A phenylalanine on a surface loop, with an arginine two positions along, marked the site on bacterial acylphosphatase against which a 66-residue minibinder was modelled. Every structure and outcome described here reflects a computed view of the interface, and none was measured in a laboratory.

Target sequence: MIARRVVVHGQVQGVFFRASCRRAAQEAGVAGWVRNRPDGTVEALFEGPHDGVRQMVEWAHHGPPHACVDRVDVTDEPPTGTSGFAVTG

Starting binder sequence: MILTIDELLKEIENFEFSTVFGEKDKKILREFKKLIKKLKEKGADKNDEIYRDYEDDFRVFKKRVQ

Backbone model:
């Protein structure tokens, strides 16, 4: 079990990024959360099996159709044992 | 209050007629409308978790394009 936090830059708010992210996380068996930041970025935490978390970080580099992702900042996090995936803000 | 799926589809149509969009945003909204229609065909209602996520994101979409 590993955890990764991402901050996604670009045209990523108002393009259905959060809803698409939760759907993708559920399909990948990944727990965590996603939120819109006030600075226009999308922040997410992905926690789960190594392969699932890797899949979600790769997904975040593209996002939903028509999102324009310029950069993804990735940080390792200690896993907390969270279950489920939430849209928090 | 969360809109029903039929109420959201009407709101999408009203927004389409009342707002001038760029081509990218027209495509986003078209794909969104298709997704909501698919959820309705599968029997989702306003209590569906996926529907609620998309209904909330539509509010953010509207604010961005206005």
């Amino acid at each position: 079990m590993i955890a990764r936090r991402v901050v996604v830059h670009g045209q990523v708010q108002g393009v259905f990024f959060r809803a698409s992210c939760r759907r993708a996380a559920q399909e990948a068996g990944v727990a965590g959360w996603v939120r819109n930041r006030p600075d226009g970025t999308v922040e997410a935490l992905f926690e789960g099996p190594h392969d699932g978390v890797r899949q979600m970080v790769e997904w975040a580099h593209h996002g939903p159709p028509h999102a324009c992702v310029d950069r993804v900042d990735v940080t390792d996090e200690p896993p907390t044992g969270t279950s489920g995936f939430a849209v928090t803000g | 209050m969360i809109l029903t799926i039929d109420e959201l589809l009407k709101e999408i149509e009203n927004f389409e007629f009342s707002t001038v969009f760029g081509e990218k945003d027209k495509k986003i909204l078209r794909e969104f409308k298709k997704l909501i229609k698919k959820l309705k065909e599968k029997g989702a209602d306003k209590n569906d978790e996926i529907y609620r996520d998309y209904e909330d994101d539509f509010r953010v979409f509207k604010k961005r394009v206005q």

That phenylalanine, target F16, was surrounded by I28 and F32 from the binder's second helix and Y54, D57 and F61 from its third, along with F58. Binder D56 and D57 formed salt bridges with target R18, while binder E49 and D53 paired with target R22. Each mutant was made from, and compared with, the best design so far, called the baseline. Residues below belong to the binder unless assigned to the target.

The third-helix mutations E49S and F61Y together lowered computed binding. E49 had formed a salt bridge with target R22, and F61 had rested against target G14 and F16. The mutant could not be placed reliably, so either the lost charge or the added hydroxyl may have been responsible.

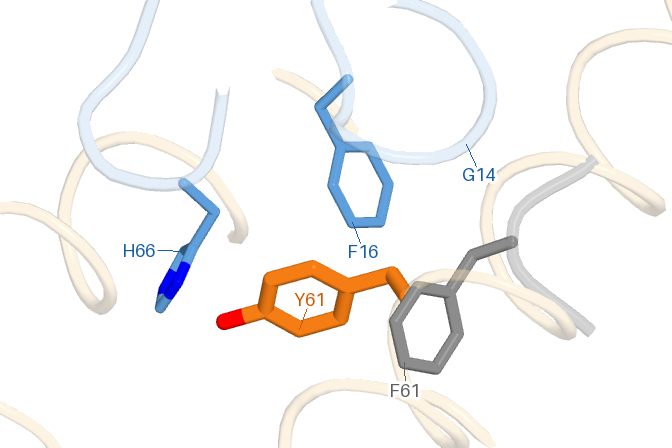
F61Y beside target G14, F16 and H66, with the old side chain in gray, the new one in orange and target residues in blue. Dashes in these pictures mark polar contacts in a single prediction; the description keeps to bonds found in a majority of the models.

With I50N and D57R, computed binding fell sharply. I50 had only grazed target Q26, whereas D57 had touched target F16, paired with target R18 and hydrogen-bonded to the backbone of target A19. No dependable pose emerged. Repulsion between the two arginines was a plausible cause, although I50N may have contributed.

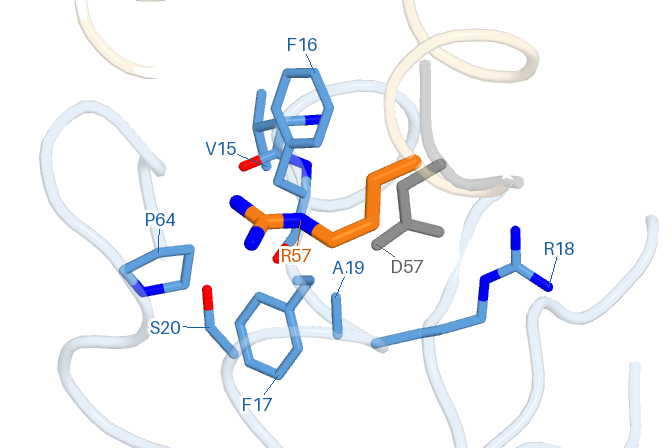
D57R overlaid on the baseline pose, near target F16, R18 and A19.

D57L alone sent computed binding far down. Leucine is close to aspartate in size but can form neither the salt bridge to target R18 nor the side-chain hydrogen bond to the target backbone. The binder's placement became uncertain, suggesting that this position needed polar chemistry as well as fit.

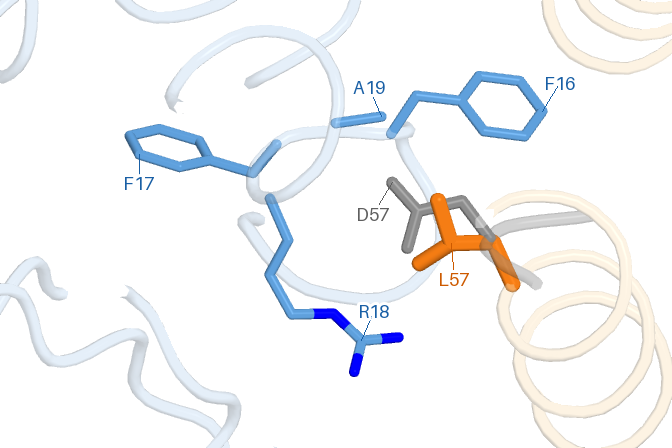
D57L with target F16, F17, R18 and A19.

Computed binding also went down with R64S. Near the end of the third helix, R64 had lain against target G14 and hydrogen-bonded to its backbone. Serine was probably too short to reach that loop, though there was no reliable pose to confirm this.

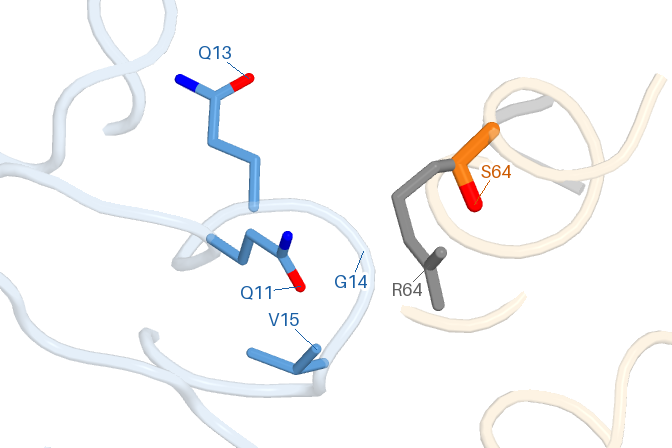
R64S with target Q11, Q13, G14 and V15.

D57Y caused a large drop in computed binding and left the complex poorly defined. Tyrosine can form hydrogen bonds, but its bulky, neutral ring apparently could not replace a compact carboxylate between target R18 and the backbone of target A19.

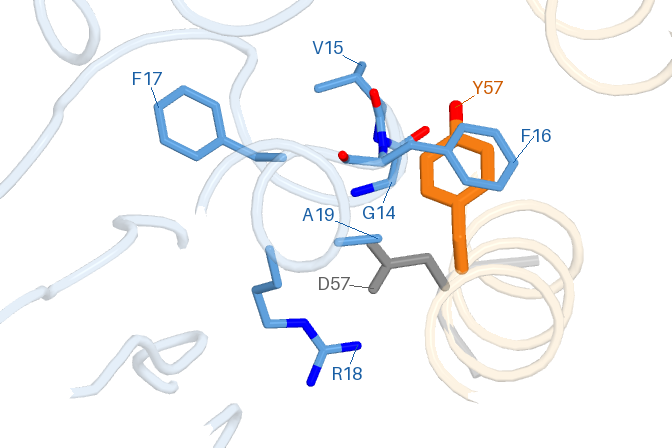
D57Y superimposed on the baseline pose, beside target G14 through A19.

Combining D56Y with V60N reduced computed binding greatly. D56 had supplied another salt bridge to target R18, and V60 had sat at the fringe of target G14, R18 and N36. The pair removed a charge and made a nonpolar position polar, and neither effect could be traced in the uncertain model.

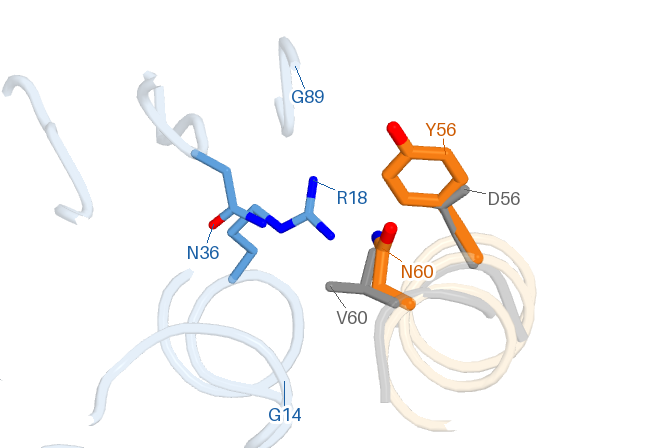
D56Y and V60N with target G14, R18, N36 and G89.

For the mutant carrying F58L and F61Y, computed binding was far lower. Both phenylalanines had contacted target F16, with F61 also meeting target G14. No trustworthy arrangement was obtained, but disturbance of the aromatic cluster around target F16 seemed a reasonable explanation.

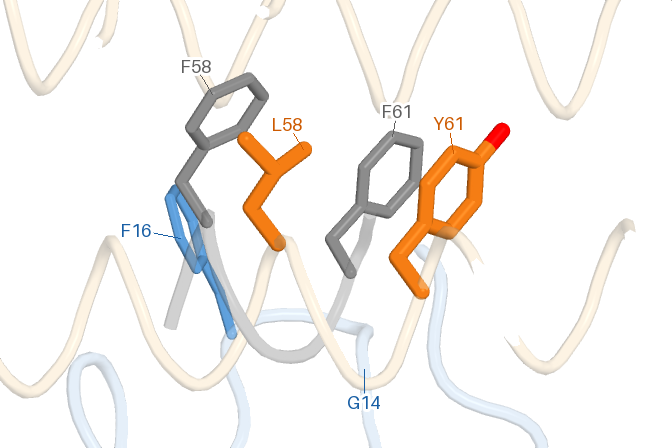
F58L and F61Y next to target G14 and F16.

F17K and L35V raised computed binding, and both entered the baseline. Binder position 17, in the first helix, made no persistent target contact before or after, and position 35, in the second, stayed at the edge of target R23. Elsewhere, E31 gained contact with target P65 and I50 with target R23, while K38 approached the like charge of that arginine and K24 lost its hydrogen bond to the backbone of target H66. The contacts of the mutated residues did not explain the gain.

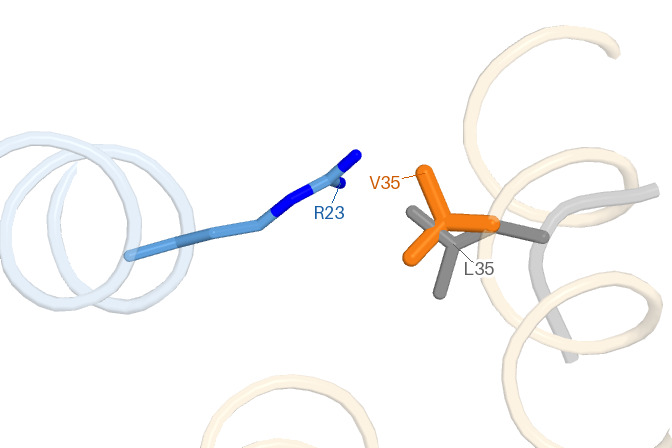
L35V with target R23.

Against this new baseline, D56W with F61L drove computed binding steeply down. D56 had by then only skimmed target R18, and the tryptophan lay against target R18, V87 and G89. L61 kept the phenylalanine's partners, target G14 and F16. Wider contact thus did not ensure a better prediction, and the cost may have come from losing the acid, the ring at 61, or both.

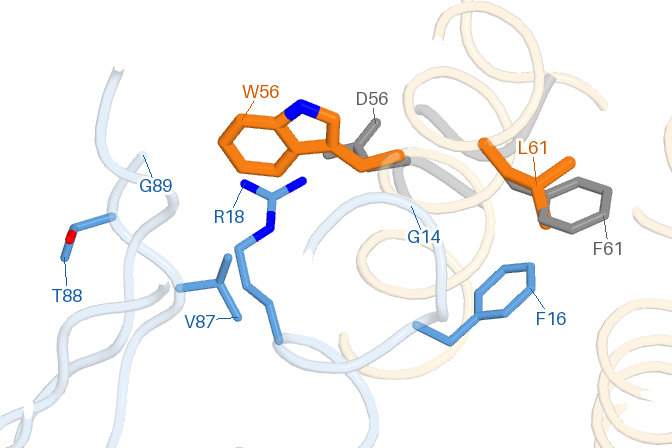
D56W and F61L among target G14, F16, R18, V87 and G89.

A large fall in computed binding followed T4S and Y54A. Loop position 4 had no lasting contact with the target in either form. Y54 had packed against target F16 and A19 and hydrogen-bonded to target S20 and R23, whereas alanine scarcely reached target F16. Removal of the tyrosine was the likelier cause, though it was not tested alone.

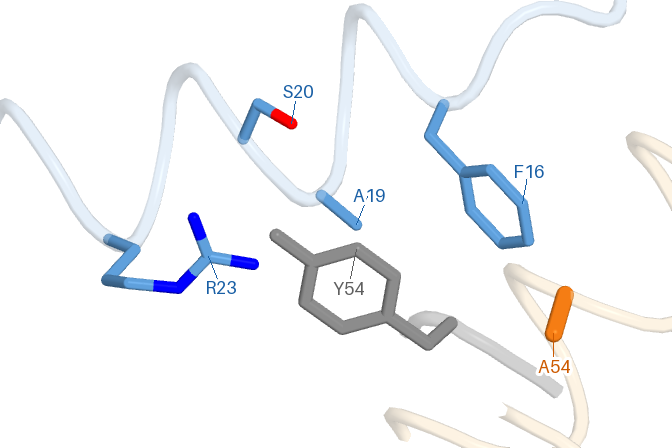
Y54A with target F16, A19, S20 and R23.

Computed binding declined when I50E was paired with Y54L. I50 had leaned on target R22 and R23, yet glutamate held on to neither despite its complementary charge. L54 still met target F16 but lacked the tyrosine's hydrogen bonds and its contact with target A19. The milder loss than in the alanine mutant was consistent with leucine preserving part of the packing.

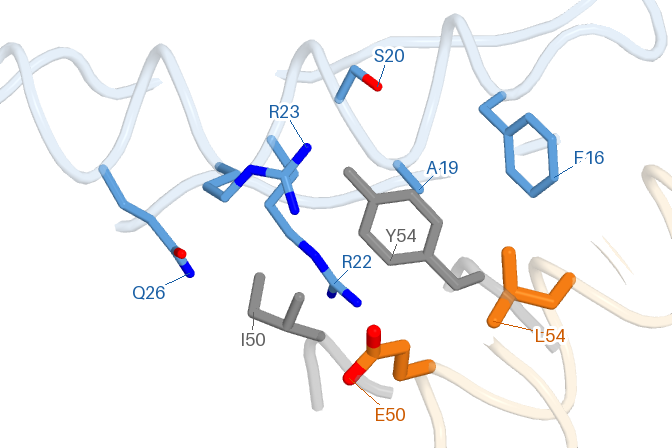
I50E and Y54L with target F16, A19, S20, R22 and R23.

D25E and F61M cut computed binding severely. D25, in the second helix, had made only glancing contact with target Q11, while F61 had covered target G14 and F16. The mutant had no well-defined position on the target. Flexible methionine may have been a poor substitute for a flat ring, but the two mutations were not separated.

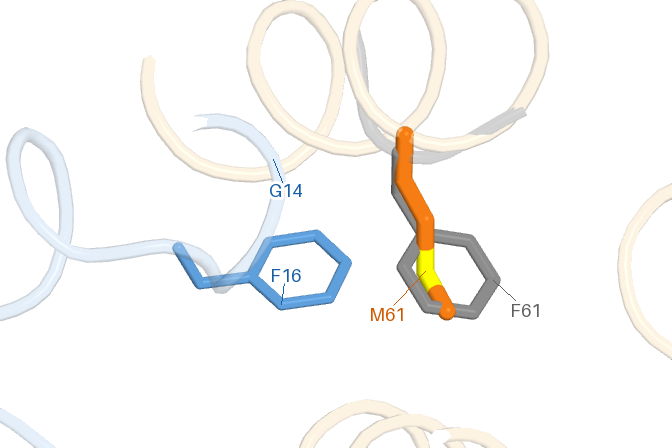
F61M beside target G14 and F16.

With E55H and V60I, computed binding went up, and this mutant became the baseline. Neither residue at 55 engaged the target consistently. The marginal contacts of V60 gave way to packing of I60 against target Q13 and G14, suggesting that the extra carbon helped it reach the loop. The pose also shifted, bringing E31 onto target F16 and D53 onto target V87 while K24 traded its hydrogen bond to target Q11 for one to the backbone of target H66. Neither mutation could be credited alone.

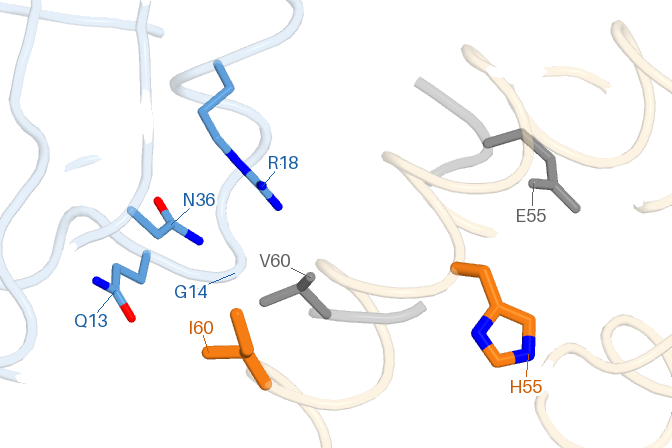
E55H and V60I with target Q13, G14, R18 and N36.

D53L together with F61L brought computed binding far below the baseline. D53 had rested on target V87, and leucine extended that contact to target R18 and A19. At position 61, packing against target G14 dwindled to a light touch, and D57 lost a hydrogen bond to the backbone of the same glycine.

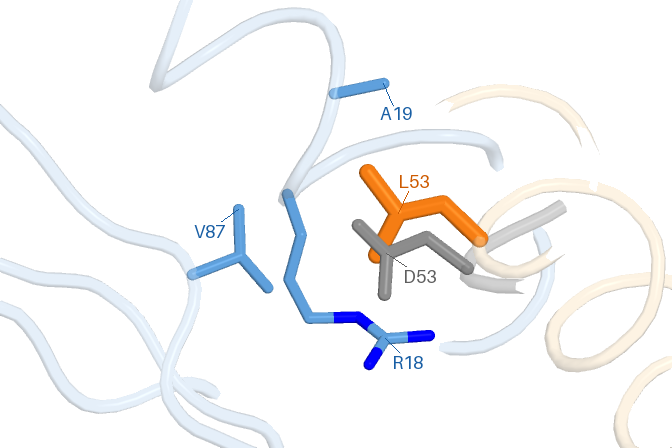
D53L in the double mutant, with target R18, A19 and V87.

On its own, D53L increased computed binding and was carried forward. Leucine again lay against target R18, A19 and V87, where the arginine's aliphatic stem and two nonpolar side chains probably suited it better than aspartate. The bond from D57 to target G14 was lost here too, so that loss alone could not explain the preceding result. The two mutants differed only by F61L, which identified it as the damaging mutation in that pair.

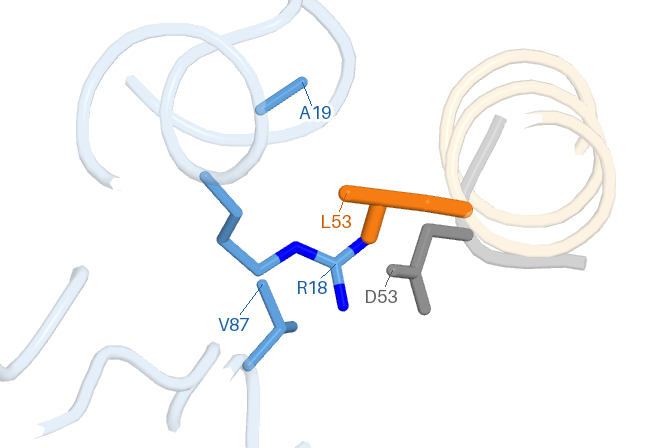
D53L as a single mutation, with target R18, A19 and V87.

K27A and L53K lowered computed binding substantially. Position 27 remained on the margin of target H66. K53 kept contact with target V87 and made a backbone-mediated hydrogen bond with target R18, but gave up the leucine's packing on target R18 and A19. D57 also switched its hydrogen bond from the backbone of target F16 to that of target G14. A positive charge so near the arginine was probably unfavorable, although K27A could not be excluded.

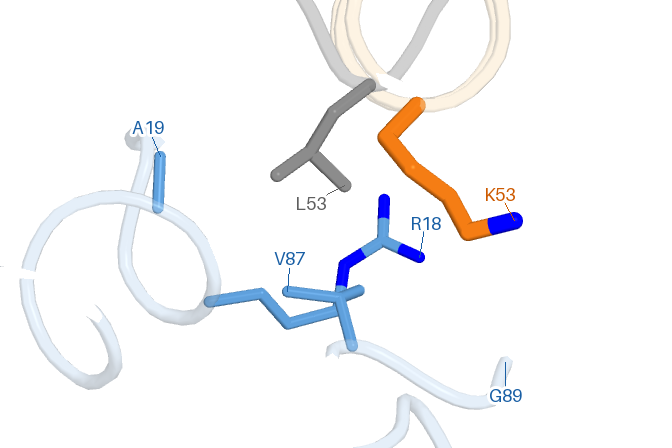
L53K with target R18, A19, V87 and G89.

Computed binding plunged with D57M. In this baseline, D57 had touched target G14, hydrogen-bonded to the backbone of target F16 and paired with target R18. Methionine, like leucine and tyrosine before it, gave no convincing pose, supporting the inference that the carboxylate anchored the binder.

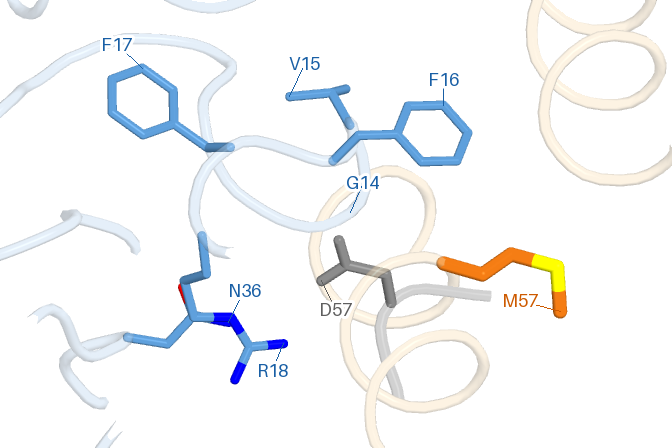
D57M placed on the baseline pose, near target G14, F16, R18 and N36.

The combination of L53F and D57H left computed binding much lower. Phenylalanine put a larger group where leucine had met target R18, A19 and V87, and histidine removed the negative charge facing target R18. The complex could not be modelled with confidence. Earlier results suggested that losing D57 would have been enough, so the effect of L53F remained unknown.

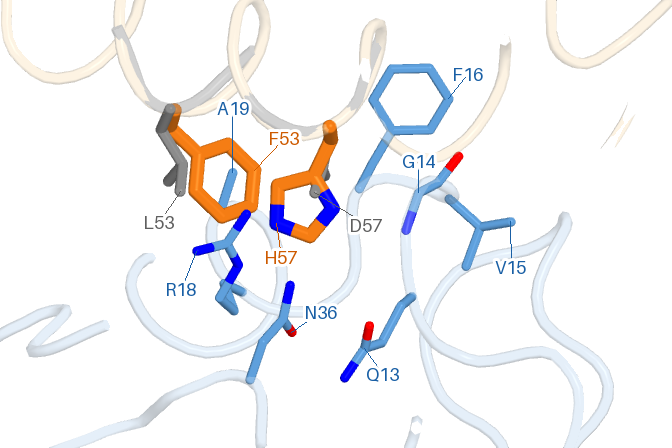
L53F and D57H overlaid on the baseline pose, with target G14, F16, R18 and A19.

The best design overall carried F17K, L35V, D53L, E55H and V60I. Its computed binding was far above that of the starting binder, and its interface was predicted with confidence.

Final binder sequence: MILTIDELLKEIENFEKSTVFGEKDKKILREFKKVIKKLKEKGADKNDEIYRLYHDDFRIFKKRVQ

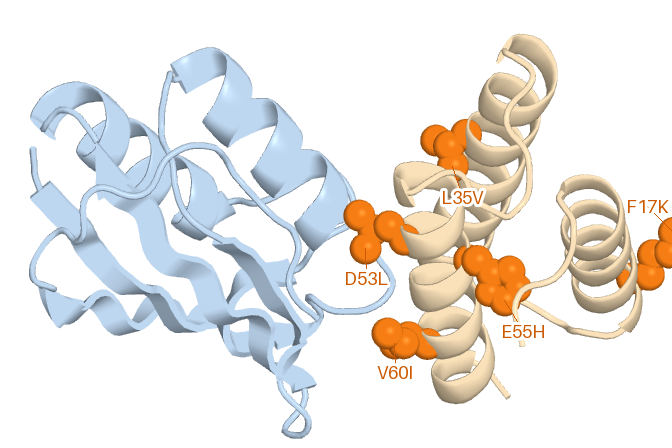
The whole final complex, with the target in pale blue, the binder in pale orange and side chains that differ from the start as orange spheres.

Taken together, the predictions favored a binder that enclosed target F16 and offered acidic side chains to target R18. Aspartate at 57 was the clearest preference, pairing with the arginine while hydrogen-bonding to the nearby backbone, and D56 added a salt bridge beside it. E31, F32 and Y54 lay against target F16, with the large aromatic side chain at 54 also reaching target A19. Aliphatic residues suited the flanks: leucine at 53 against target R18, A19 and V87, and, less certainly, isoleucine at 60 against target Q13 and G14. I28 and E31 met target H66, and the long R64 reached target Q11. Phenylalanine at 61 was preferred to leucine even though it was not among the main final contacts.

The predictions disfavored every tested replacement of D57 and the shortening of R64 to serine. On the weaker evidence of paired mutations, they also argued against lysine at 53, smaller side chains at 54 and bulky aromatics at 56.